# Substitutions in a nanobody against an XRE family regulator

The target, an XRE family transcriptional regulator from Bacillota (possibly a single domain of it): MKAEYKNLYEKFGLNVVYYRKRKKLTQLQLAELADIDRSHISAIELGNVGVSFDVIFKLCEVLDIKPKDLFDFRD

The starting nanobody (VHH): EVQLLESGGGEVQPGGSLRLSCAASGFTFSRYGMSWYRQAPGKQREWVSTIITSRYIKYAESVKGRFTISRDNAKNTLYLQMSSLRAEDTAVYYCAKAIAYYSLEYRDPSAMDYWGQGTLVTVKP

The two are predicted to dock like this:
Amino acid sequence: MKAEYKNLYEKFGLNVVYYRKRKKLTQLQLAELADIDRSHISAIELGNVGVSFDVIFKLCEVLDIKPKDLFDFRD
Amino acid sequence: EVQLLESGGGEVQPGGSLRLSCAASGFTFSRYGMSWYRQAPGKQREWVSTIITSRYIKYAESVKGRFTISRDNAKNTLYLQMSSLRAEDTAVYYCAKAIAYYSLEYRDPSAMDYWGQGTLVTVKP
Repeated sequence: MKAEYKNLYEKFGLNVVYYRKRKKLTQLQLAELADIDRSHISAIELGNVGVSFDVIFKLCEVLDIKPKDLFDFRD
Repeated sequence: EVQLLESGGGEVQPGGSLRLSCAASGFTFSRYGMSWYRQAPGKQREWVSTIITSRYIKYAESVKGRFTISRDNAKNTLYLQMSSLRAEDTAVYYCAKAIAYYSLEYRDPSAMDYWGQGTLVTVKP
């Protein structure tokens, strides 16, 4: 992950937080449903790690959203 | 059309083991939580176990440590390995499919939209 893109990763992570909370899921529950580590979910939500397409698509399935929703940055 | 076909039931001595299978078809198996329920004669259907992913597996307190749920998404098959069987485990066992993708309402039978015909497990006295 390049430091120049940090703000974009943070905006993506905020969208993950938004849709997770909309489904009333904890980070642990989301991690278990997406079959990844809770620490990985935490890092994604903070914008501290890049995210593979496989993980993006799995998150979208679990959260019942489209990939475009995770890239719909607010303001 | 969604179909769920259980097999593997039978008679067993106390302390014995059985492995139940549920062959699923007609839906994208990997996207749905799958559950086992059981119903003893004259009793209400009760939840036994649920698997959504390899990291999300839950058991009724009465079967923890004795039963193991698993799934093989490549074969569209749900399993229940039962061990240390007791007389109170005698029941018809049902495979059930959750209505919603990744639902956490697995203890509620109204959250299931398709059920198998059931397979009888009898633990001899």

The site lies mostly on the target's helices, which contribute Gln29, Ala31, Glu32, Leu33, Lys58, Glu61 and Val62, while its loops add Leu25, Asp35, Ile36 and Asp37. Numbering is sequential along each chain and follows no antibody scheme.

All structures here are predictions, and every effect on binding is computed from them rather than measured. Each round is compared with the parent, the best design so far. The first parent is the starting nanobody, which cannot be placed on the target with confidence.

## Round 1

What happens with asparagine in place of Tyr56 and lysine in place of Ile57, CDR2 neighbors whose contacts in the parent are unknown?

The variant is predicted to bind worse and is dropped. It has no reliable pose either, so contacts cannot explain the loss, and neither substitution can be singled out.

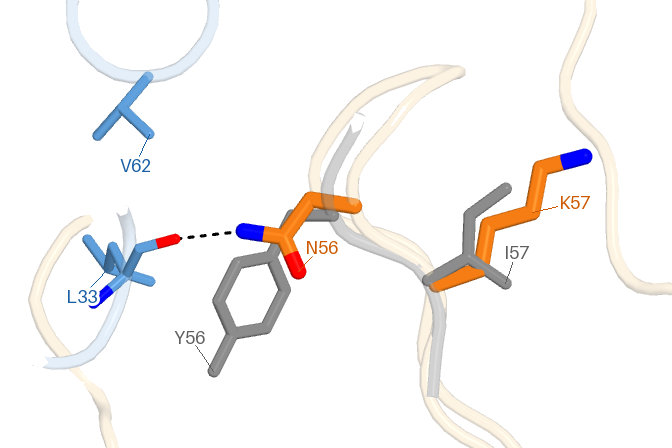
Asparagine in place of Tyr56 and lysine in place of Ile57, with the parent laid onto the new pose, old side chains in gray, new ones in orange and target Leu33 and Val62 in blue. Only one of the repeated predictions is pictured each time, with dashes for its possible hydrogen bonds; the discussion ignores those that don't recur across predictions.

## Round 2

How does the nanobody fare with asparagine in place of Arg55 in CDR2 and isoleucine in place of Tyr102 in CDR3, neither of which has a known partner?

Predicted affinity falls, and the parent stays. The pair removes a positive charge and an aromatic ring, but with the pose still uncertain, either could be responsible.

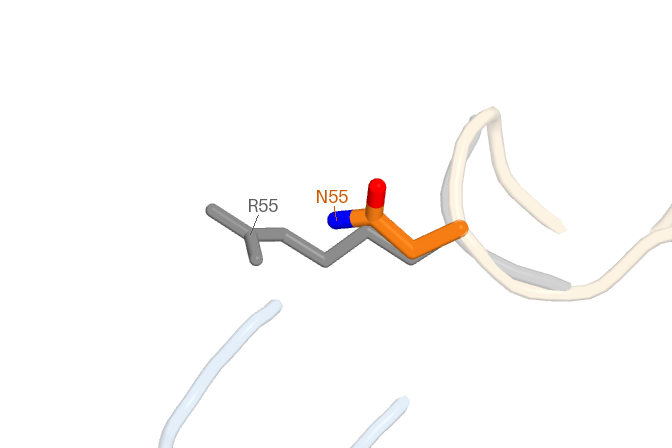
Asparagine in place of Arg55, with the parent overlaid on the new pose and no target residue near enough to draw.

## Round 3

Leu104 in CDR3 has no established contacts. What does isoleucine in its place do?

The substitution is predicted to be tolerated, with no clear gain, and is not kept. Ile104 rests against target Leu33. Leucine and isoleucine are equally large and similarly nonpolar, which may explain the even result.

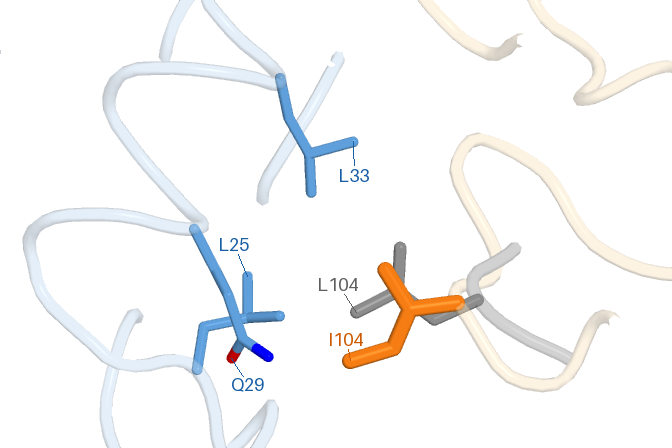
Isoleucine in place of Leu104, beside target Leu25, Gln29 and Leu33.

## Round 4

What follows from serine in place of Arg55, whose CDR2 contacts are unresolved in the parent?

This is predicted to be damaging, so the parent stands. No dependable pose emerges. Serine lacks arginine's reach and charge, and either might matter.

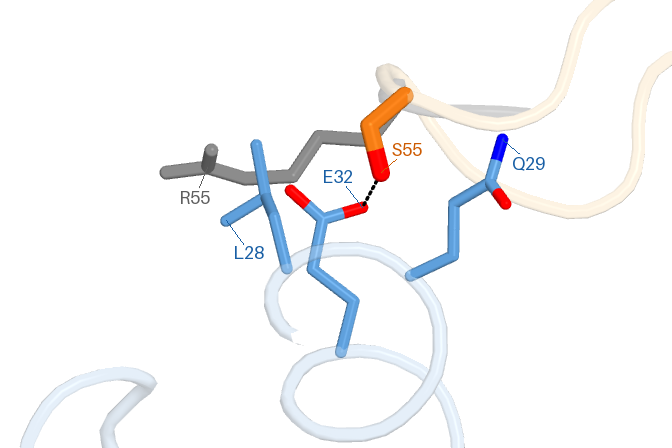
Serine in place of Arg55, with the parent superimposed on the new pose, near target Leu28, Gln29 and Glu32.

## Round 5

At the same position, what is the effect of tyrosine in place of Arg55?

The design is predicted to bind worse and is set aside. Its placement remains uncertain. Since a small and a large neutral residue both fall short, size alone seems unlikely to be what arginine supplies.

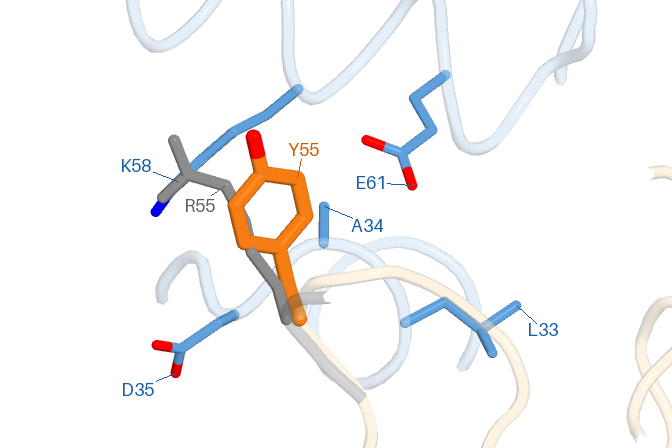
Tyrosine in place of Arg55, with the parent laid onto the new pose, alongside target Leu33, Ala34, Asp35, Lys58 and Glu61.

## Round 6

Asp108 in CDR3 has no known target partner. How does serine in its place compare?

Predicted affinity is about the same, and the parent is retained. There is still no trustworthy pose to interpret, but this negative charge appears to matter little.

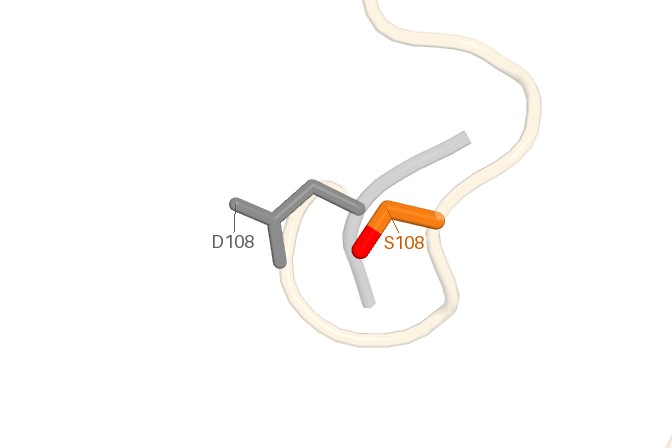
Serine in place of Asp108, with no target residue close enough to show.

## Round 7

What does asparagine in place of Tyr56 do on its own, with the parent's CDR2 contacts still undefined?

It is predicted to be damaging and is not carried forward. The pose is too uncertain to show why. This substitution could account for the loss in round 1, though that does not establish that lysine at position 57 is harmless.

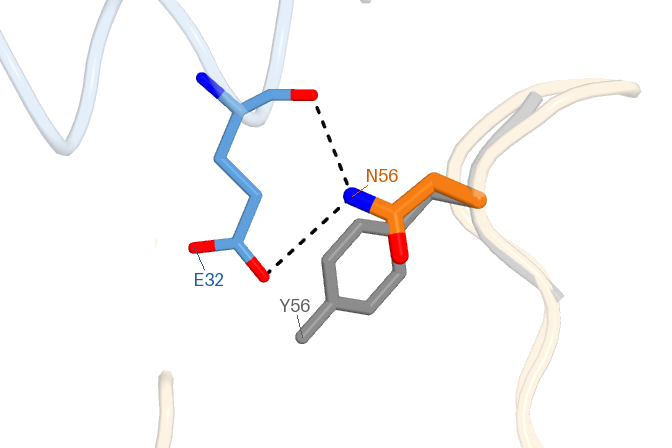
Asparagine in place of Tyr56, with the parent overlaid on the new pose, near target Glu32.

## Round 8

In CDR1, Arg31 has no assigned contacts. What comes of lysine in its place?

Predicted binding holds level, so the parent remains. Lys31 forms a salt bridge with target Glu61. Both side chains are long and positive, which probably makes them interchangeable here.

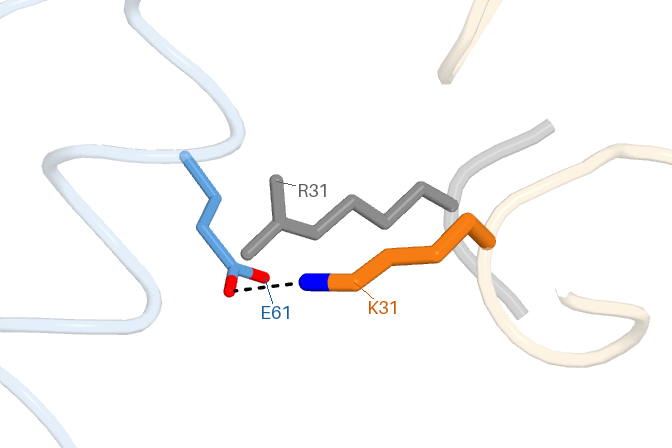
Lysine in place of Arg31, next to target Glu61.

## Round 9

What happens with lysine in place of Ser54 in CDR2 and lysine in place of Tyr101 in CDR3, both without known contacts?

Predicted affinity rises, and this design becomes the parent. Lys54 lies against target Asp35 and forms a salt bridge with it, while Lys101 makes no consistent target contact. Added positive charge plausibly suits this acidic site, but removing Tyr101 could also contribute, and the two substitutions are not tested separately.

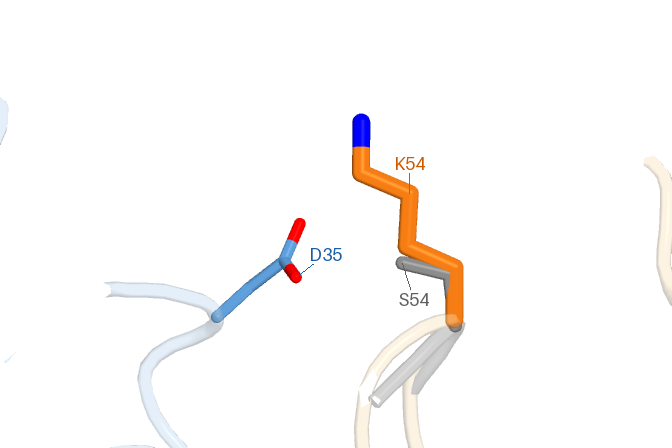
Lysine in place of Ser54, beside target Asp35.

## Round 10

The parent's Lys54 pairs with target Asp35. Its Arg55 lies against target Glu32, Asp35 and Ile36, hydrogen-bonds to the Asp35 backbone and forms salt bridges with Asp35 and Asp37. What results from arginine in place of Lys54 and asparagine in place of Arg55?

The pair is predicted to be damaging and is discarded. The nanobody can no longer be placed reliably. Losing Arg55's hold on the aspartates is the likelier cause, given rounds 4 and 5, although this round does not isolate it.

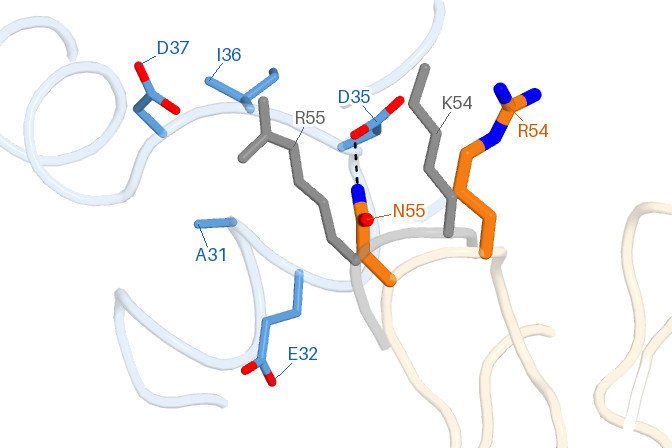
Asparagine in place of Arg55 and arginine in place of Lys54, with target Ala31, Glu32, Asp35, Ile36 and Asp37.

## Round 11

The nanobody's Arg31 forms a salt bridge with target Glu61, and its Leu104 sits against target Gln29 and Leu33. How does methionine in place of each fare?

The combination is predicted to be advantageous and becomes the parent. Met31 touches Glu61 without a salt bridge, and Met104 keeps leucine's partners. Elsewhere, binder Arg55 gains packing against target Asp37 and binder Tyr102 against target Lys58, while binder Lys54 loses its salt bridge to Asp35.

Flexible methionines may let the loops settle more snugly, though neither can take the credit alone. The lost salt bridges appear dispensable.

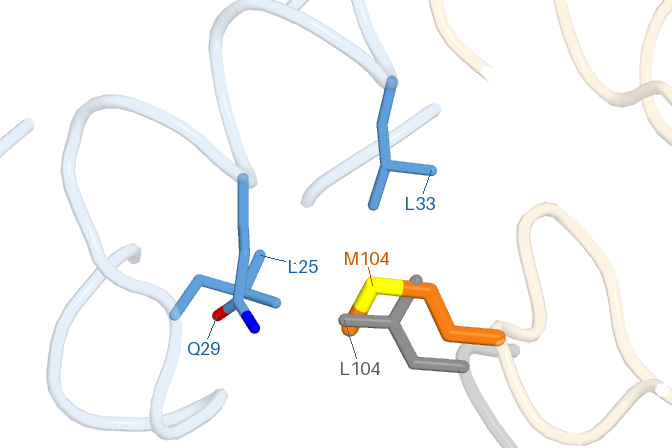
Methionine in place of Leu104, near target Leu25, Gln29 and Leu33.

## Round 12

Arg107 in CDR3 makes no lasting contact with the target. What does glycine in its place do?

The variant is predicted to bind better and takes over as parent. Gly107 makes no lasting contact either, so the contacts do not explain the gain. Glycine allows backbone angles that other residues disfavor, which might help CDR3 adopt a suitable shape.

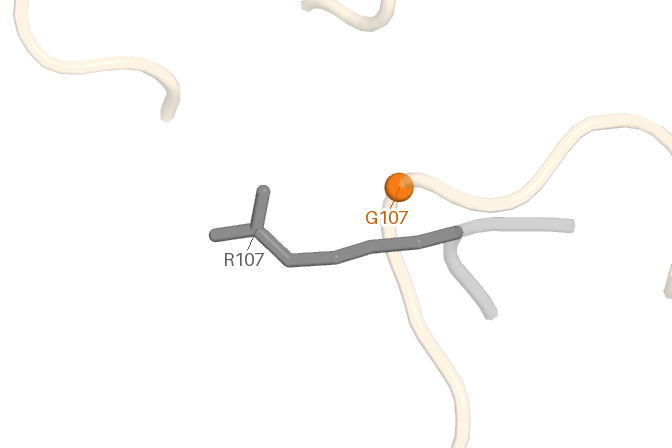
Glycine in place of Arg107, with no target residue within drawing range.

## Round 13

The parent's Lys54 now only grazes target Asp35. Its Tyr102 nestles among target Leu33, Lys58, Glu61 and Val62, hydrogen-bonding to Lys58 and Glu61. What follows from arginine in place of Lys54 and phenylalanine in place of Tyr102?

The pair is predicted to be tolerated, and the parent is unchanged. Arg54 meets Asp35 and forms a salt bridge, while Phe102 keeps the ring's packing but loses the hydrogen bonds. The ring may matter more than its hydroxyl, or a gain at one position may offset a loss at the other.

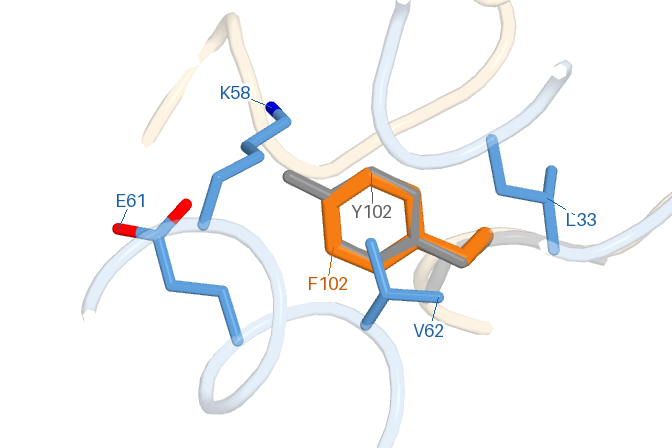
Phenylalanine in place of Tyr102, among target Leu33, Lys58, Glu61 and Val62.

## Round 14

In the current parent, Arg55 runs along target Glu32, Asp35, Ile36 and Asp37, with salt bridges to the aspartates. What does tyrosine in place of Arg55 do in this setting?

Predicted affinity falls, and arginine stays. Tyr55 still touches Glu32, Asp35 and Ile36, but it loses Asp37 and cannot form salt bridges. Binder Thr53 also loses contact with target Leu33.

Binder Lys54 regains its salt bridge to Asp35, apparently without making up the difference. A long, positive side chain seems to be needed at position 55 itself, which fits the serine and asparagine variants too.

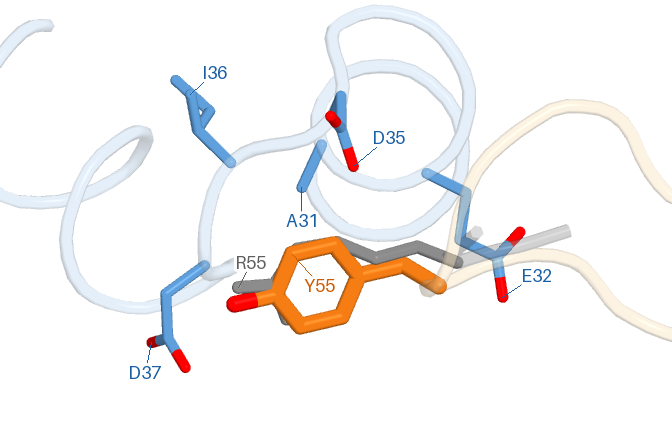
Tyrosine in place of Arg55, facing target Ala31, Glu32, Asp35, Ile36 and Asp37.

## Round 15

Tyr56 in CDR2 leans on target Glu32. How does methionine in its place compare?

The design is predicted to bind far worse and is rejected. Met56 touches both Glu32 and Leu33 of the target, but its neighbors lose ground. Binder Ile52 parts from Leu33, and binder Thr53 loses its hydrogen bond to the Glu32 backbone and its contact with target Asp35.

The rigid aromatic ring may brace CDR2 against the target, a role that neither methionine nor the earlier asparagine would readily fill.

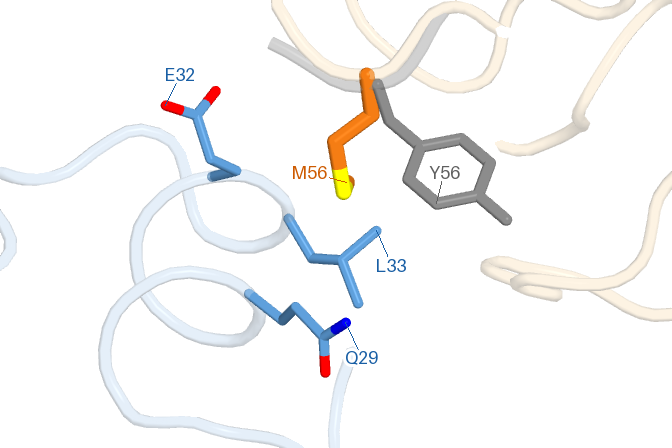
Methionine in place of Tyr56, with the parent superimposed on the new pose, near target Gln29, Glu32 and Leu33.

## Round 16

The parent's Tyr56 contacts target Glu32, and its Met104 contacts target Gln29 and Leu33. What happens with methionine in place of Tyr56 and leucine in place of Met104?

Predicted affinity falls steeply, and the parent is kept. Met56 touches target Gln29, Glu32 and Leu33, Leu104 touches target Leu25, Gln29 and Leu33, and binder Arg55 adds a salt bridge to Glu32.

Yet binder Ile52 and Thr53 lose the same contacts as in round 15. Replacing Tyr56 is probably the main cause, since it produces a large predicted loss by itself.

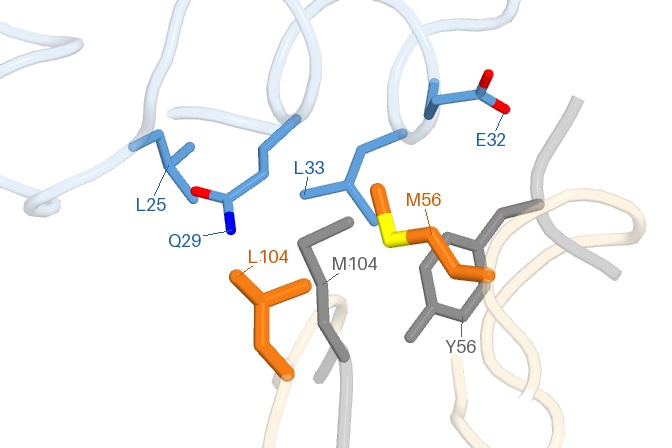
Leucine in place of Met104 and methionine in place of Tyr56, with target Leu25, Gln29, Glu32 and Leu33.

## The resulting design

The best design overall comes from round 12: EVQLLESGGGEVQPGGSLRLSCAASGFTFSMYGMSWYRQAPGKQREWVSTIITKRYIKYAESVKGRFTISRDNAKNTLYLQMSSLRAEDTAVYYCAKAIAKYSMEYGDPSAMDYWGQGTLVTVKP

It carries methionine in place of Arg31 and Leu104, lysine in place of Ser54 and Tyr101, and glycine in place of Arg107. It is predicted to bind far better than the starting nanobody, with moderate confidence in the modelled interface.

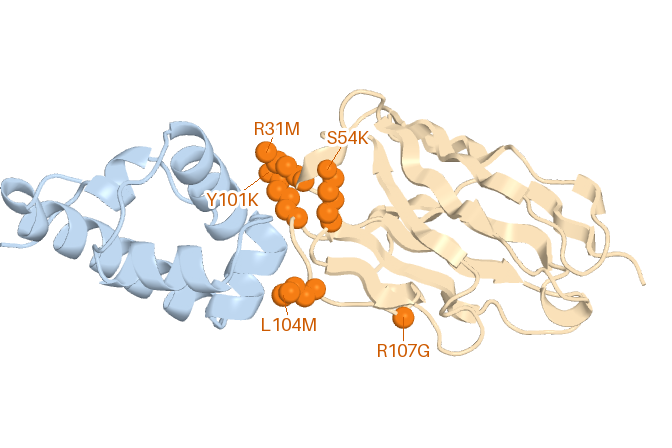
The whole final complex, with the target in pale blue, the nanobody in pale orange and side chains that differ from the start as orange spheres.

## What this target wants from a binder

The predictions favor a CDR2 fitted to the target's acidic stretch from Glu32 to Asp37. Binder Arg55 supplies the reach and charge to pair with Asp35 and Asp37. Binder Tyr56 sets an aromatic ring against Glu32 and seems to support its neighbors Ile52, against target Leu33, and Thr53, bonded to the Glu32 backbone.

In CDR3, they favor an aromatic ring at position 102 against target Leu33, Lys58, Glu61 and Val62, and a nonpolar side chain at 104 against target Gln29 and Leu33. Glycine is preferred to arginine at binder position 107. The methionines at 31 and 104 are supported only as a pair, as are the lysines at 54 and 101.

The predictions argue against a neutral residue in place of Arg55 and against methionine or asparagine in place of Tyr56, even when new contacts form elsewhere.